The target was a DUF6894 domain-containing protein from Georhizobium profundi.

Target sequence: MSIPMPRYFFDVIDAAGVHRDQEGQLFPTAQAADDEALIALLDIAREDMPKRRGGSLRIDVRNDQDNSIARKFLEVHQDVIEG

Starting nanobody, numbered sequentially along the chain: QVQLVESGGGLVQAGDSLRLSCAASGRTVTSQIDGWFRQALGKEREFVAVIFSAGDTTYYTDSVKGRFTISRDNAKNTVYLQMNSLKPEDTAVYYCARWSITSSSSGETSGPKYYWGQGTQVTVSS

The predicted pose of the binder on its target:
Amino acid sequence: MSIPMPRYFFDVIDAAGVHRDQEGQLFPTAQAADDEALIALLDIAREDMPKRRGGSLRIDVRNDQDNSIARKFLEVHQDVIEG
Amino acid sequence: QVQLVESGGGLVQAGDSLRLSCAASGRTVTSQIDGWFRQALGKEREFVAVIFSAGDTTYYTDSVKGRFTISRDNAKNTVYLQMNSLKPEDTAVYYCARWSITSSSSGETSGPKYYWGQGTQVTVSS
């Protein structure tokens, strides 16, 4: 009997609000889903935060029972330093 | 906006090999997951293989382990499925899929994006 791949959901929370994942994606383990969430967080931050000169970004990983199993959070602040 | 186009399907005999290709167009990001799914006549679409962002780690459904290999060439924006030792049970339409999480600043809403190809038929005769 094969081992089924569980489904995980990735909600993105940024300055525009909460963007809930309604489709989800199969992962062999929660750790695999957690690893992908971190990579995605860093990719989004690299693209977005230079344009906004900082900000906050969170990805919540949920399992198929709608339980949050991991959260990845990044916050970048910019202080103006006068010379 | 990603478009996926599969190719390489066909009619073969049991024991043969085929290599499927999935050419992607549009935006590429580091955090992308590519996979292959298949749907046999009268059955639900099922997972076949996936390649993740982290370390290009791969996973396969049990029935294809040791026979199928997923790979990708990021320079060509193409994903492959090498199918060896094909069996009649492998007969299906094969779909490639891409999943990524994108930001709102890309001109799209933030969040996960799921893209599917149109499929390519693989038929394995005994």
């Amino acid at each position: 009997m094969s081992i089924p791949m569980p489904r995980y959901f990735f909600d993105v929370i940024d300055a525009a609000g909460v963007h809930r994942d309604q489709e989800g994606q199969l992962f062999p383990t929660a750790q695999a889903a957690d690893d992908e969430a971190l990579i995605a967080l860093l990719d989004i931050a690299r693209e977005d935060m230079p344009k906004r000169r900082g900000g906050s970004l969170r990805i919540d990983v949920r399992n198929d029972q709608d339980n949050s199993i991991a959260r990845k959070f990044l916050e970048v602040h910019q202080d103006v330093i006068e010379g | 906006q990603v478009q996926l186009v599969e190719s390489g399907g066909g009619l073969v005999q049991a024991g043969d090999s085929l290599r499927l290709s999935c050419a992607a167009s549009g935006r590429t990001v580091t955090s992308q997951i590519d996979g292959w799914f298949r749907q046999a006549l009268g059955k639900e679409r099922e997972f076949v293989a996936v390649i993740f962002s982290a370390g290009d780690t791969t996973y396969y459904t049990d029935s294809v382990k040791g026979r199928f290999t997923i790979s990708r060439d990021n320079a060509k924006n193409t994903v492959y499925l090498q199918m060896n030792s094909l069996k009649p049970e492998d007969t299906a339409v094969y779909y490639c899929a891409r999943w990524s999480i994108t930001s709102s600043s890309s001109g799209e809403t933030s969040g996960p994006k799921y893209y599917w190809g149109q499929g390519t038929q693989v038929t394995v005769s005994s």

All structures and binding outcomes described here were computed, and none was measured experimentally.

## Trial 1: positions 29 and 110

With V29→I in CDR1 and S110→L in CDR3, predicted affinity stayed about where it was, and the starting nanobody remained the working design. I29 only grazed the target, as valine had. L110 gave up serine's hydrogen bond to target D14, but packed against target V12, D14, H19 and I44 and made a backbone hydrogen bond to H19. The wider contact brought the pair no net benefit.

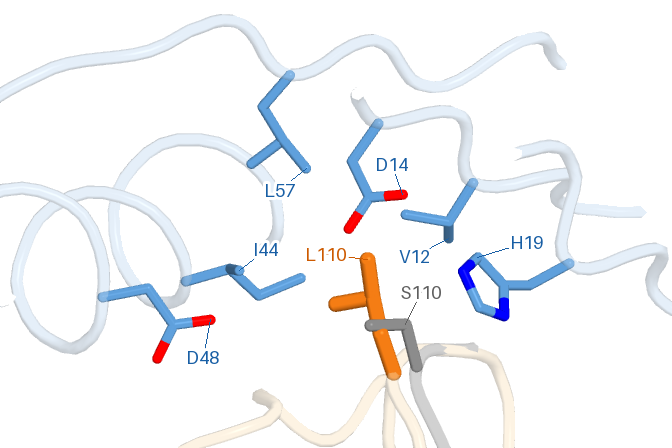
S110→L beside target V12, D14, H19 and I44, with the old side chain in gray, the new one in orange and target residues in blue. Dashes in these pictures mark polar contacts in a single prediction; a bond that most other predictions lack is treated as absent in the text.

## Trial 2: position 53

The model suggested that S53→Y in CDR2 hardly affected recognition of the target. Serine had hydrogen-bonded to target E36 through both backbone and side chain and rested against I39, whereas tyrosine made no stable contact. New packing by binder T30 on target I39 and binder W99 on target E36 may have compensated. The mutation was not kept.

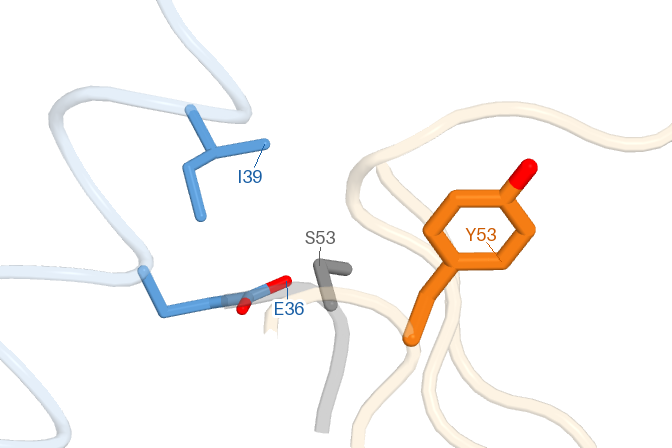
S53→Y with target E36 and I39.

## Trial 3: position 31

Against the working design, S31→A in CDR1 was predicted to leave binding essentially unchanged, and it was set aside. Alanine lost serine's hydrogen bonds to target D43 and its contact with I39, but still packed on A40 and D43. Fitting against this helix may have mattered more than the hydroxyl.

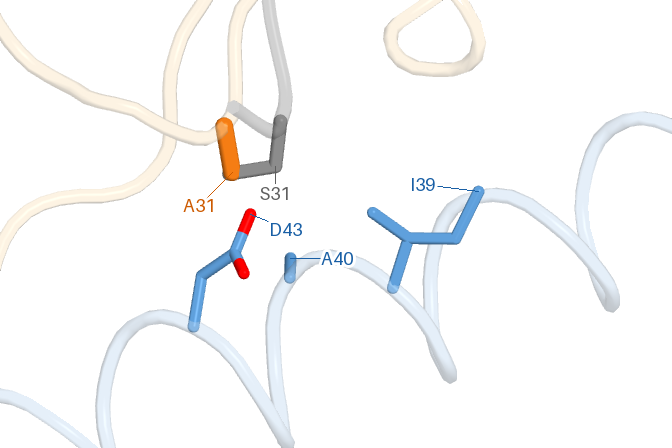
S31→A with target I39, A40 and D43.

## Trial 4: positions 53 and 111

Predicted binding decreased with S53→H in CDR2 and G111→M in CDR3, and both were discarded. Serine had bonded to target E36, and glycine had lain lightly against target V12 and H19. The variant could not be placed reliably on the target, so no contacts explained the loss. Since a bulky residue had been tolerated at 53, replacing the flexible glycine was a plausible but unproven cause.

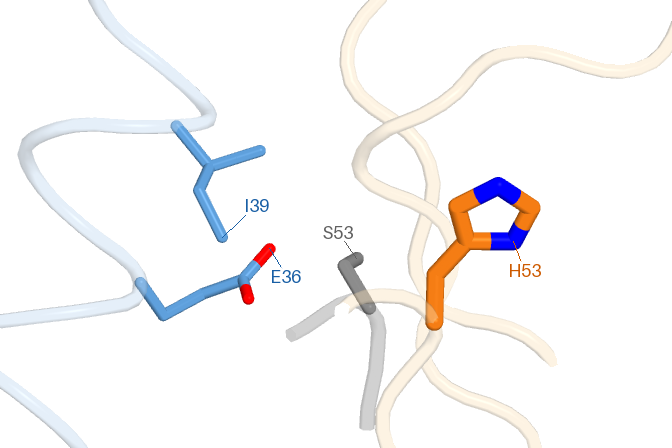
S53→H with target E36 and I39.

## Trial 5: positions 59 and 112

In silico, Y59→H in CDR2 with P112→Y in CDR3 appeared to make little difference, and neither was retained. H59 kept tyrosine's contact with target P28 and added M5. Y112 exchanged proline's contact with target D21 for packing on F10 and A40. Binder I101 meanwhile lost its contact with target F10, so the new ring may partly have replaced existing packing.

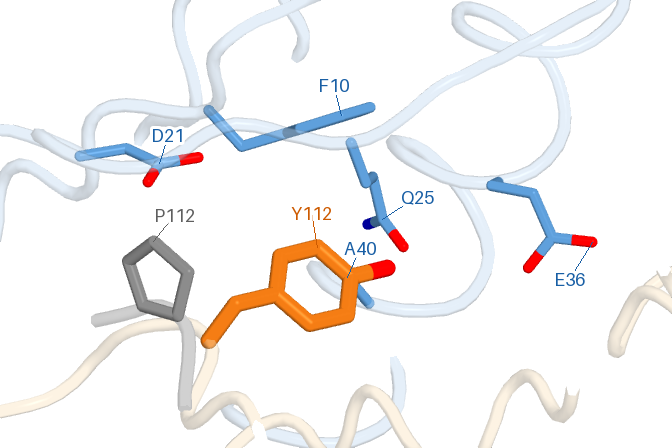
P112→Y with target F10, D21 and A40.

## Trial 6: position 102

T102→F in CDR3 was computed to be unfavorable for binding and was dropped. Threonine had made only marginal contact with target I44, and the variant had no dependable bound position. The large ring may have crowded the interface or altered the loop, but there were no contacts to confirm either reading.

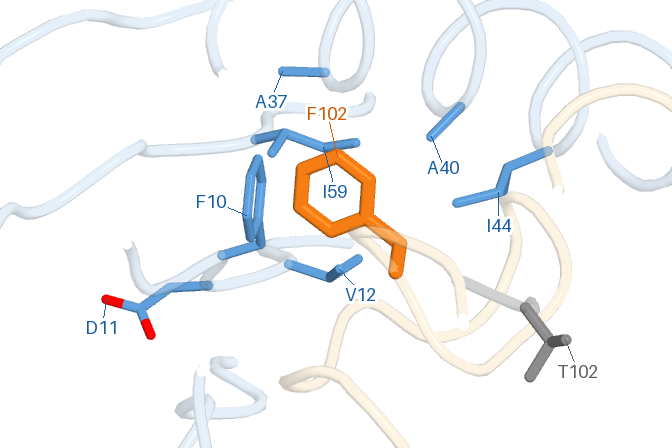
T102→F, with the variant laid onto the earlier design's pose, near target F10, V12, A40 and I44.

## Trial 7: position 29

With V29→R in CDR1, the predicted affinity of the binder rose. Valine had scarcely reached target D43, whereas arginine formed salt bridges with both D43 and E47, acidic residues one helical turn apart. Its length and positive charge probably accounted for the gain, which came despite binder T30 and S31 losing backbone hydrogen bonds to target D43. This variant became the working design.

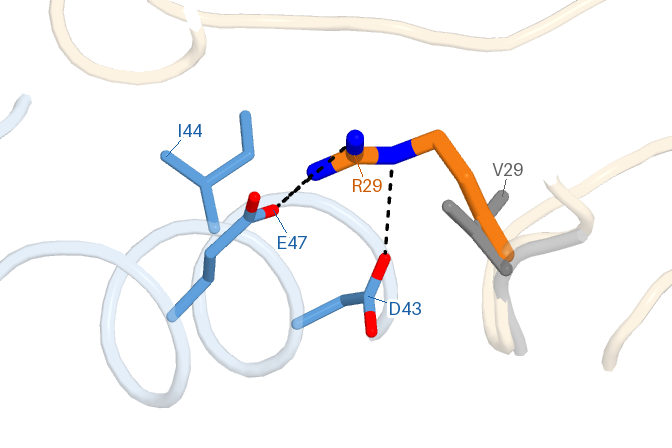
V29→R with target D43, I44 and E47.

## Trial 8: position 33

The model indicated that I33→N in CDR1 hindered recognition, and isoleucine was retained. It had packed against target F27 and E36, which asparagine only brushed, along with Q25. Binder S53 also lost part of its hold on target E36 and I39. A polar amide was probably a poor substitute for a branched hydrocarbon beside the target's aromatic ring.

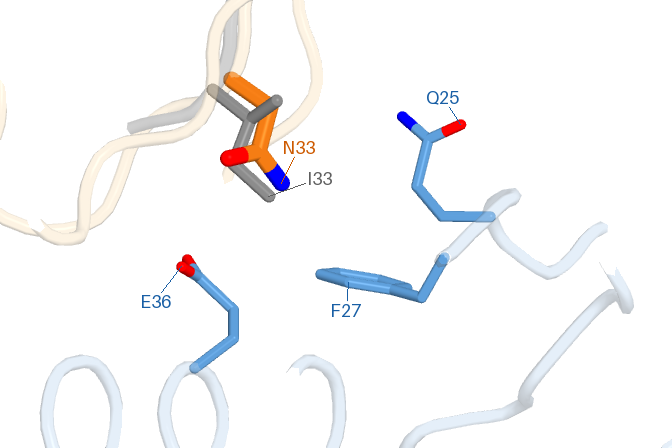
I33→N with target Q25, F27 and E36.

## Trial 9: positions 53 and 59

S53→T and Y59→T, both in CDR2, were predicted to give a poorer binder than the working design and were not kept. T53 reproduced serine's contacts with target E36 and I39. Tyrosine at 59 had by now been packing on both target M5 and P28, but threonine reached only M5. The lost packing was the more visible explanation, although neither mutation was tested alone.

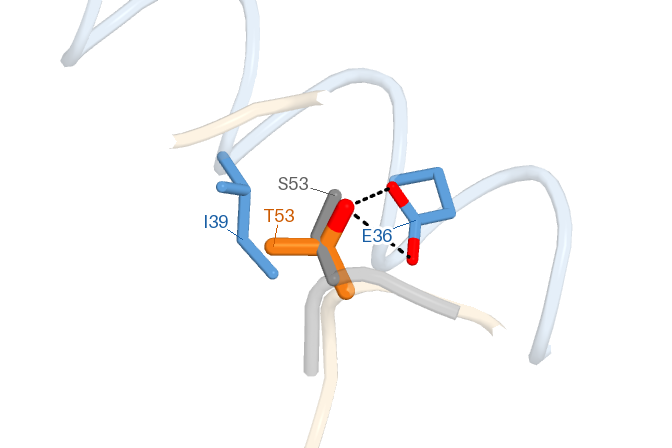
S53→T with target E36 and I39.

## Trial 10: positions 110 and 112

The computed change in binding for S110→A and P112→G in CDR3 was negligible, and the working design stood. A110 still packed on target H19 but lost the hydrogen bond to D14, which binder S104 took up. G112 lacked proline's contact with target D21 and made no lasting replacement. Neither original side chain seemed essential.

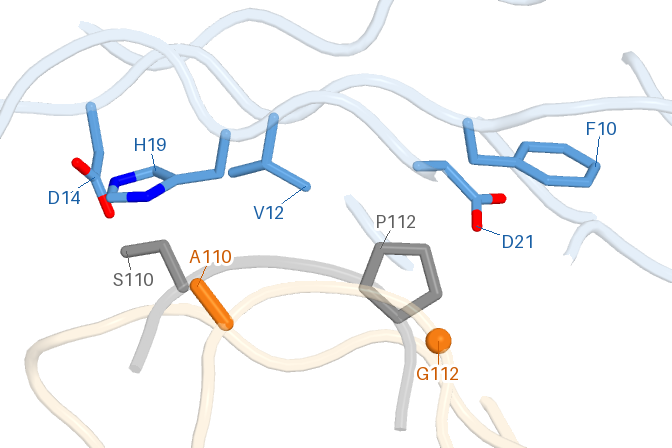
S110→A and P112→G with target D14, H19 and D21.

## Trial 11: positions 53 and 114

Assessed computationally, S53→G in CDR2 with Y114→F in CDR3 looked neutral, and the pair was set aside. Glycine kept only a faint contact with target E36. Tyrosine had hydrogen-bonded to target D21 and the G24 backbone and packed on E23 and G24, whereas phenylalanine merely skimmed E23. Binder T30 and S31 regained backbone bonds to target D43, but the contacts did not fully explain why so many losses were tolerated.

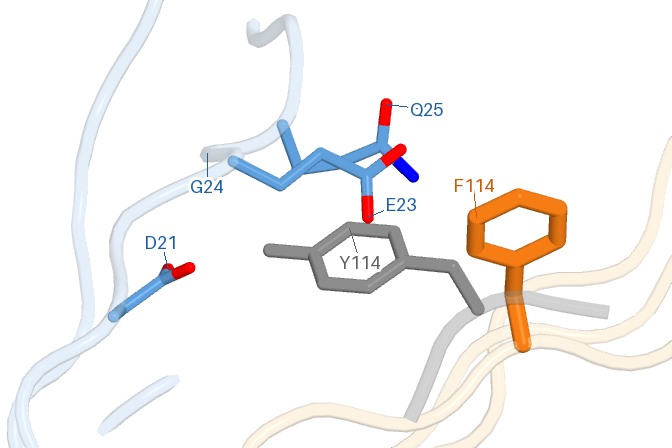
Y114→F with target D21, E23 and G24.

## Trial 12: positions 27 and 29

R27→N with R29→P in CDR1 was predicted to be detrimental, and both arginines were retained. The mutations removed the salt bridges from binder R27 to target E47 and from binder R29 to target D43 and E47. Asparagine found no consistent partner, and proline hardly touched D43. The result agreed with a preference for positive charge here, though proline might also have constrained the loop.

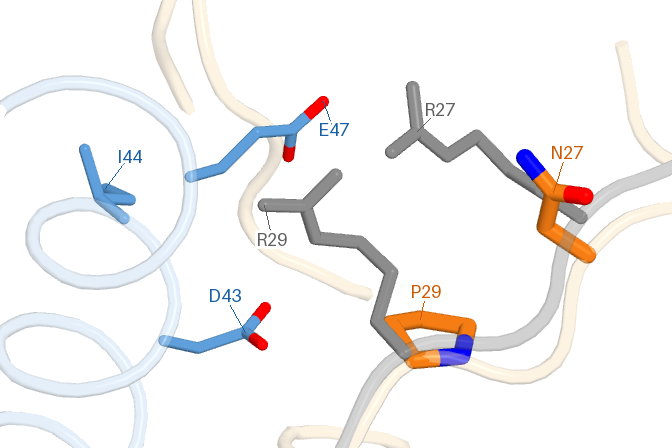
R27→N and R29→P with target D43, I44 and E47.

## Trial 13: position 31

With S31→L in CDR1, modelled affinity fell, and serine was kept. Leucine touched only target I39, losing the packing on A40 and D43 and the hydrogen bond to D43. Because alanine had lost that bond without penalty, the likelier cause was size, with leucine too large to sit closely against the helix.

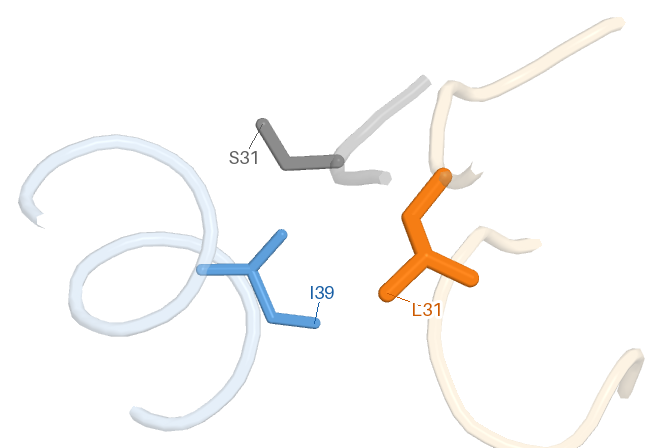
S31→L beside target I39, with the old binder laid onto the new pose.

## Trial 14: positions 52 and 101

The model suggested that F52→Y in CDR2 with I101→F in CDR3 enhanced recognition. Y52 preserved the ring's packing on target F27 and P28, and added a hydrogen bond to the L26 backbone. F101 kept isoleucine's contacts with target F10, A40 and I44 and extended to V12, covering more of this hydrophobic patch between strand and helix. Either could have produced the gain, and both entered the working design.

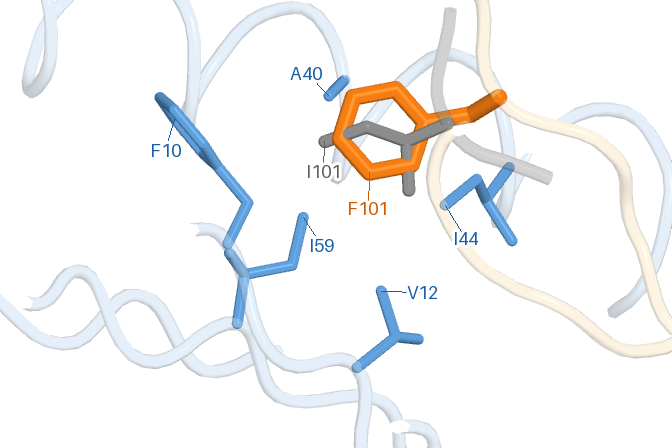
I101→F with target F10, V12, A40 and I44.

## Trial 15: positions 99 and 105

Relative to the working design, W99→R and S105→Y in CDR3 were expected to leave binding much the same, and neither was adopted. Tryptophan had packed on target F10, Q25 and E36, which arginine only grazed. Serine had touched target K51, whereas Y105 spread across D14, D48, M49, R52, G55 and S56 and hydrogen-bonded to the S56 backbone. A loss at one site may have cancelled a gain at the other.

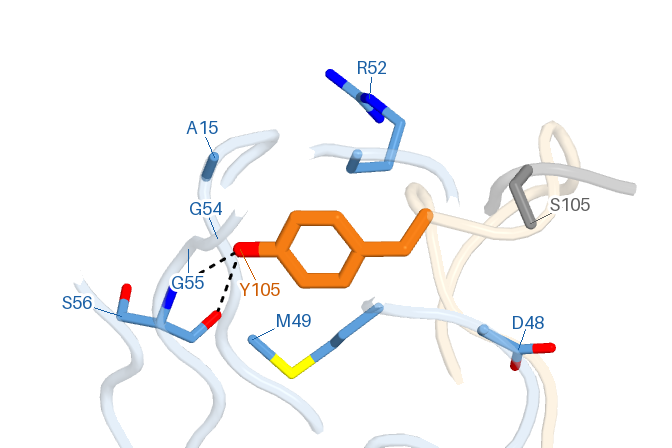
S105→Y with target D48, M49, R52, G55 and S56.

## Trial 16: position 52

Predicted binding decreased sharply with Y52→G in CDR2, and tyrosine was retained. Glycine lost both the packing on target F27 and P28 and the hydrogen bond to the L26 backbone, leaving only a slight contact with E36. Binder Y59 and D62 also parted from target M5 and S2, respectively. The ring therefore appeared to anchor this side of the interface.

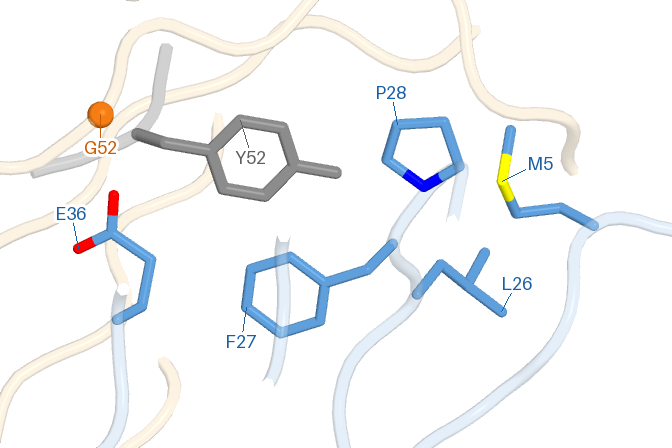
Y52→G with target L26, F27, P28 and E36.

## Trial 17: positions 59 and 112

In silico, Y59→V in CDR2 with P112→F in CDR3 looked like an improvement, and both joined the working design. V59 preserved packing on target M5 and P28. F112 kept proline's contact with target D21 and added F10, V12, A40 and I44, taking over F10 and A40 from binder F101. Binder W99 and Y114 gained hydrogen bonds to target G24 and Q25, respectively. Fuller hydrophobic coverage was a plausible cause, but the mutations were not separated. Tyrosine at 112 had covered less of this patch in trial 5, in a different background.

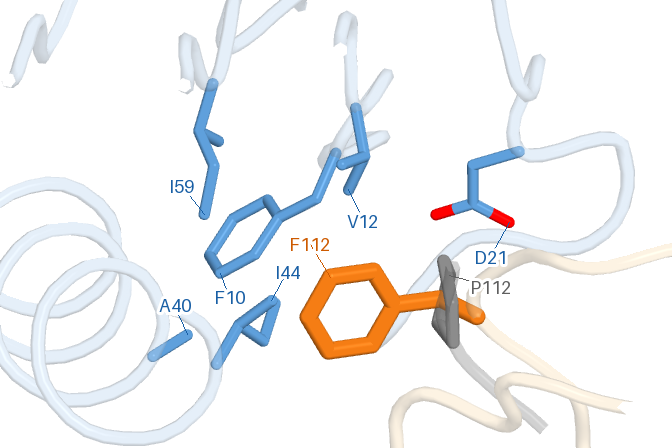
P112→F with target F10, V12, D21, A40 and I44.

## The final design and the target's preferences

The best design carried V29→R, F52→Y, Y59→V, I101→F and P112→F. It was predicted to bind far better than the starting nanobody, with a confidently modelled interface.

Final sequence: QVQLVESGGGLVQAGDSLRLSCAASGRTRTSQIDGWFRQALGKEREFVAVIYSAGDTTVYTDSVKGRFTISRDNAKNTVYLQMNSLKPEDTAVYYCARWSFTSSSSGETSGFKYYWGQGTQVTVSS

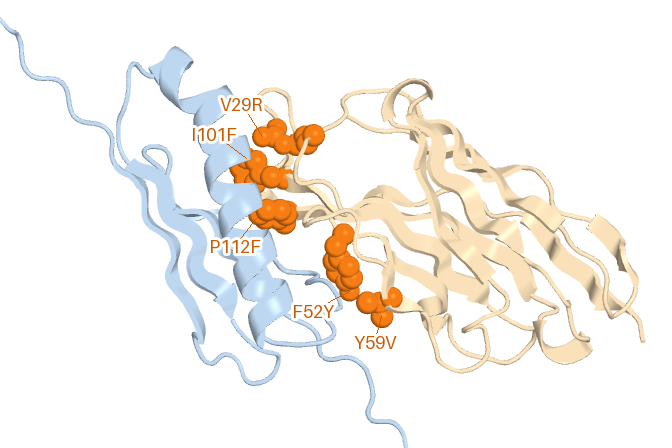
The final complex, with the target in pale blue, the binder in pale orange and side chains that differ from the start as orange spheres.

The predictions favored complementary chemistry at three regions of the target. The acidic helix face at D43 and E47 suited long, positive side chains, supplied by binder R29 and R27. The target loop from L26 to P28 called for an aromatic ring at binder position 52, supported by hydrophobic residues at 33 and 59. The nonpolar patch of target F10, V12, A40 and I44 was best served by phenylalanines at binder positions 101 and 112, with W99 alongside, although each phenylalanine was introduced with another mutation.

Binder position 31 favored a small residue, while the side-chain hydrogen bonds at 31, 53, 110 and 114 appeared dispensable in the variants tried. The predictions argued most strongly against removing the ring at 52. They also disfavored asparagine at 33, leucine at 31, phenylalanine at 102 and replacing both CDR1 arginines, as well as the pairs S53→H with G111→M and S53→T with Y59→T.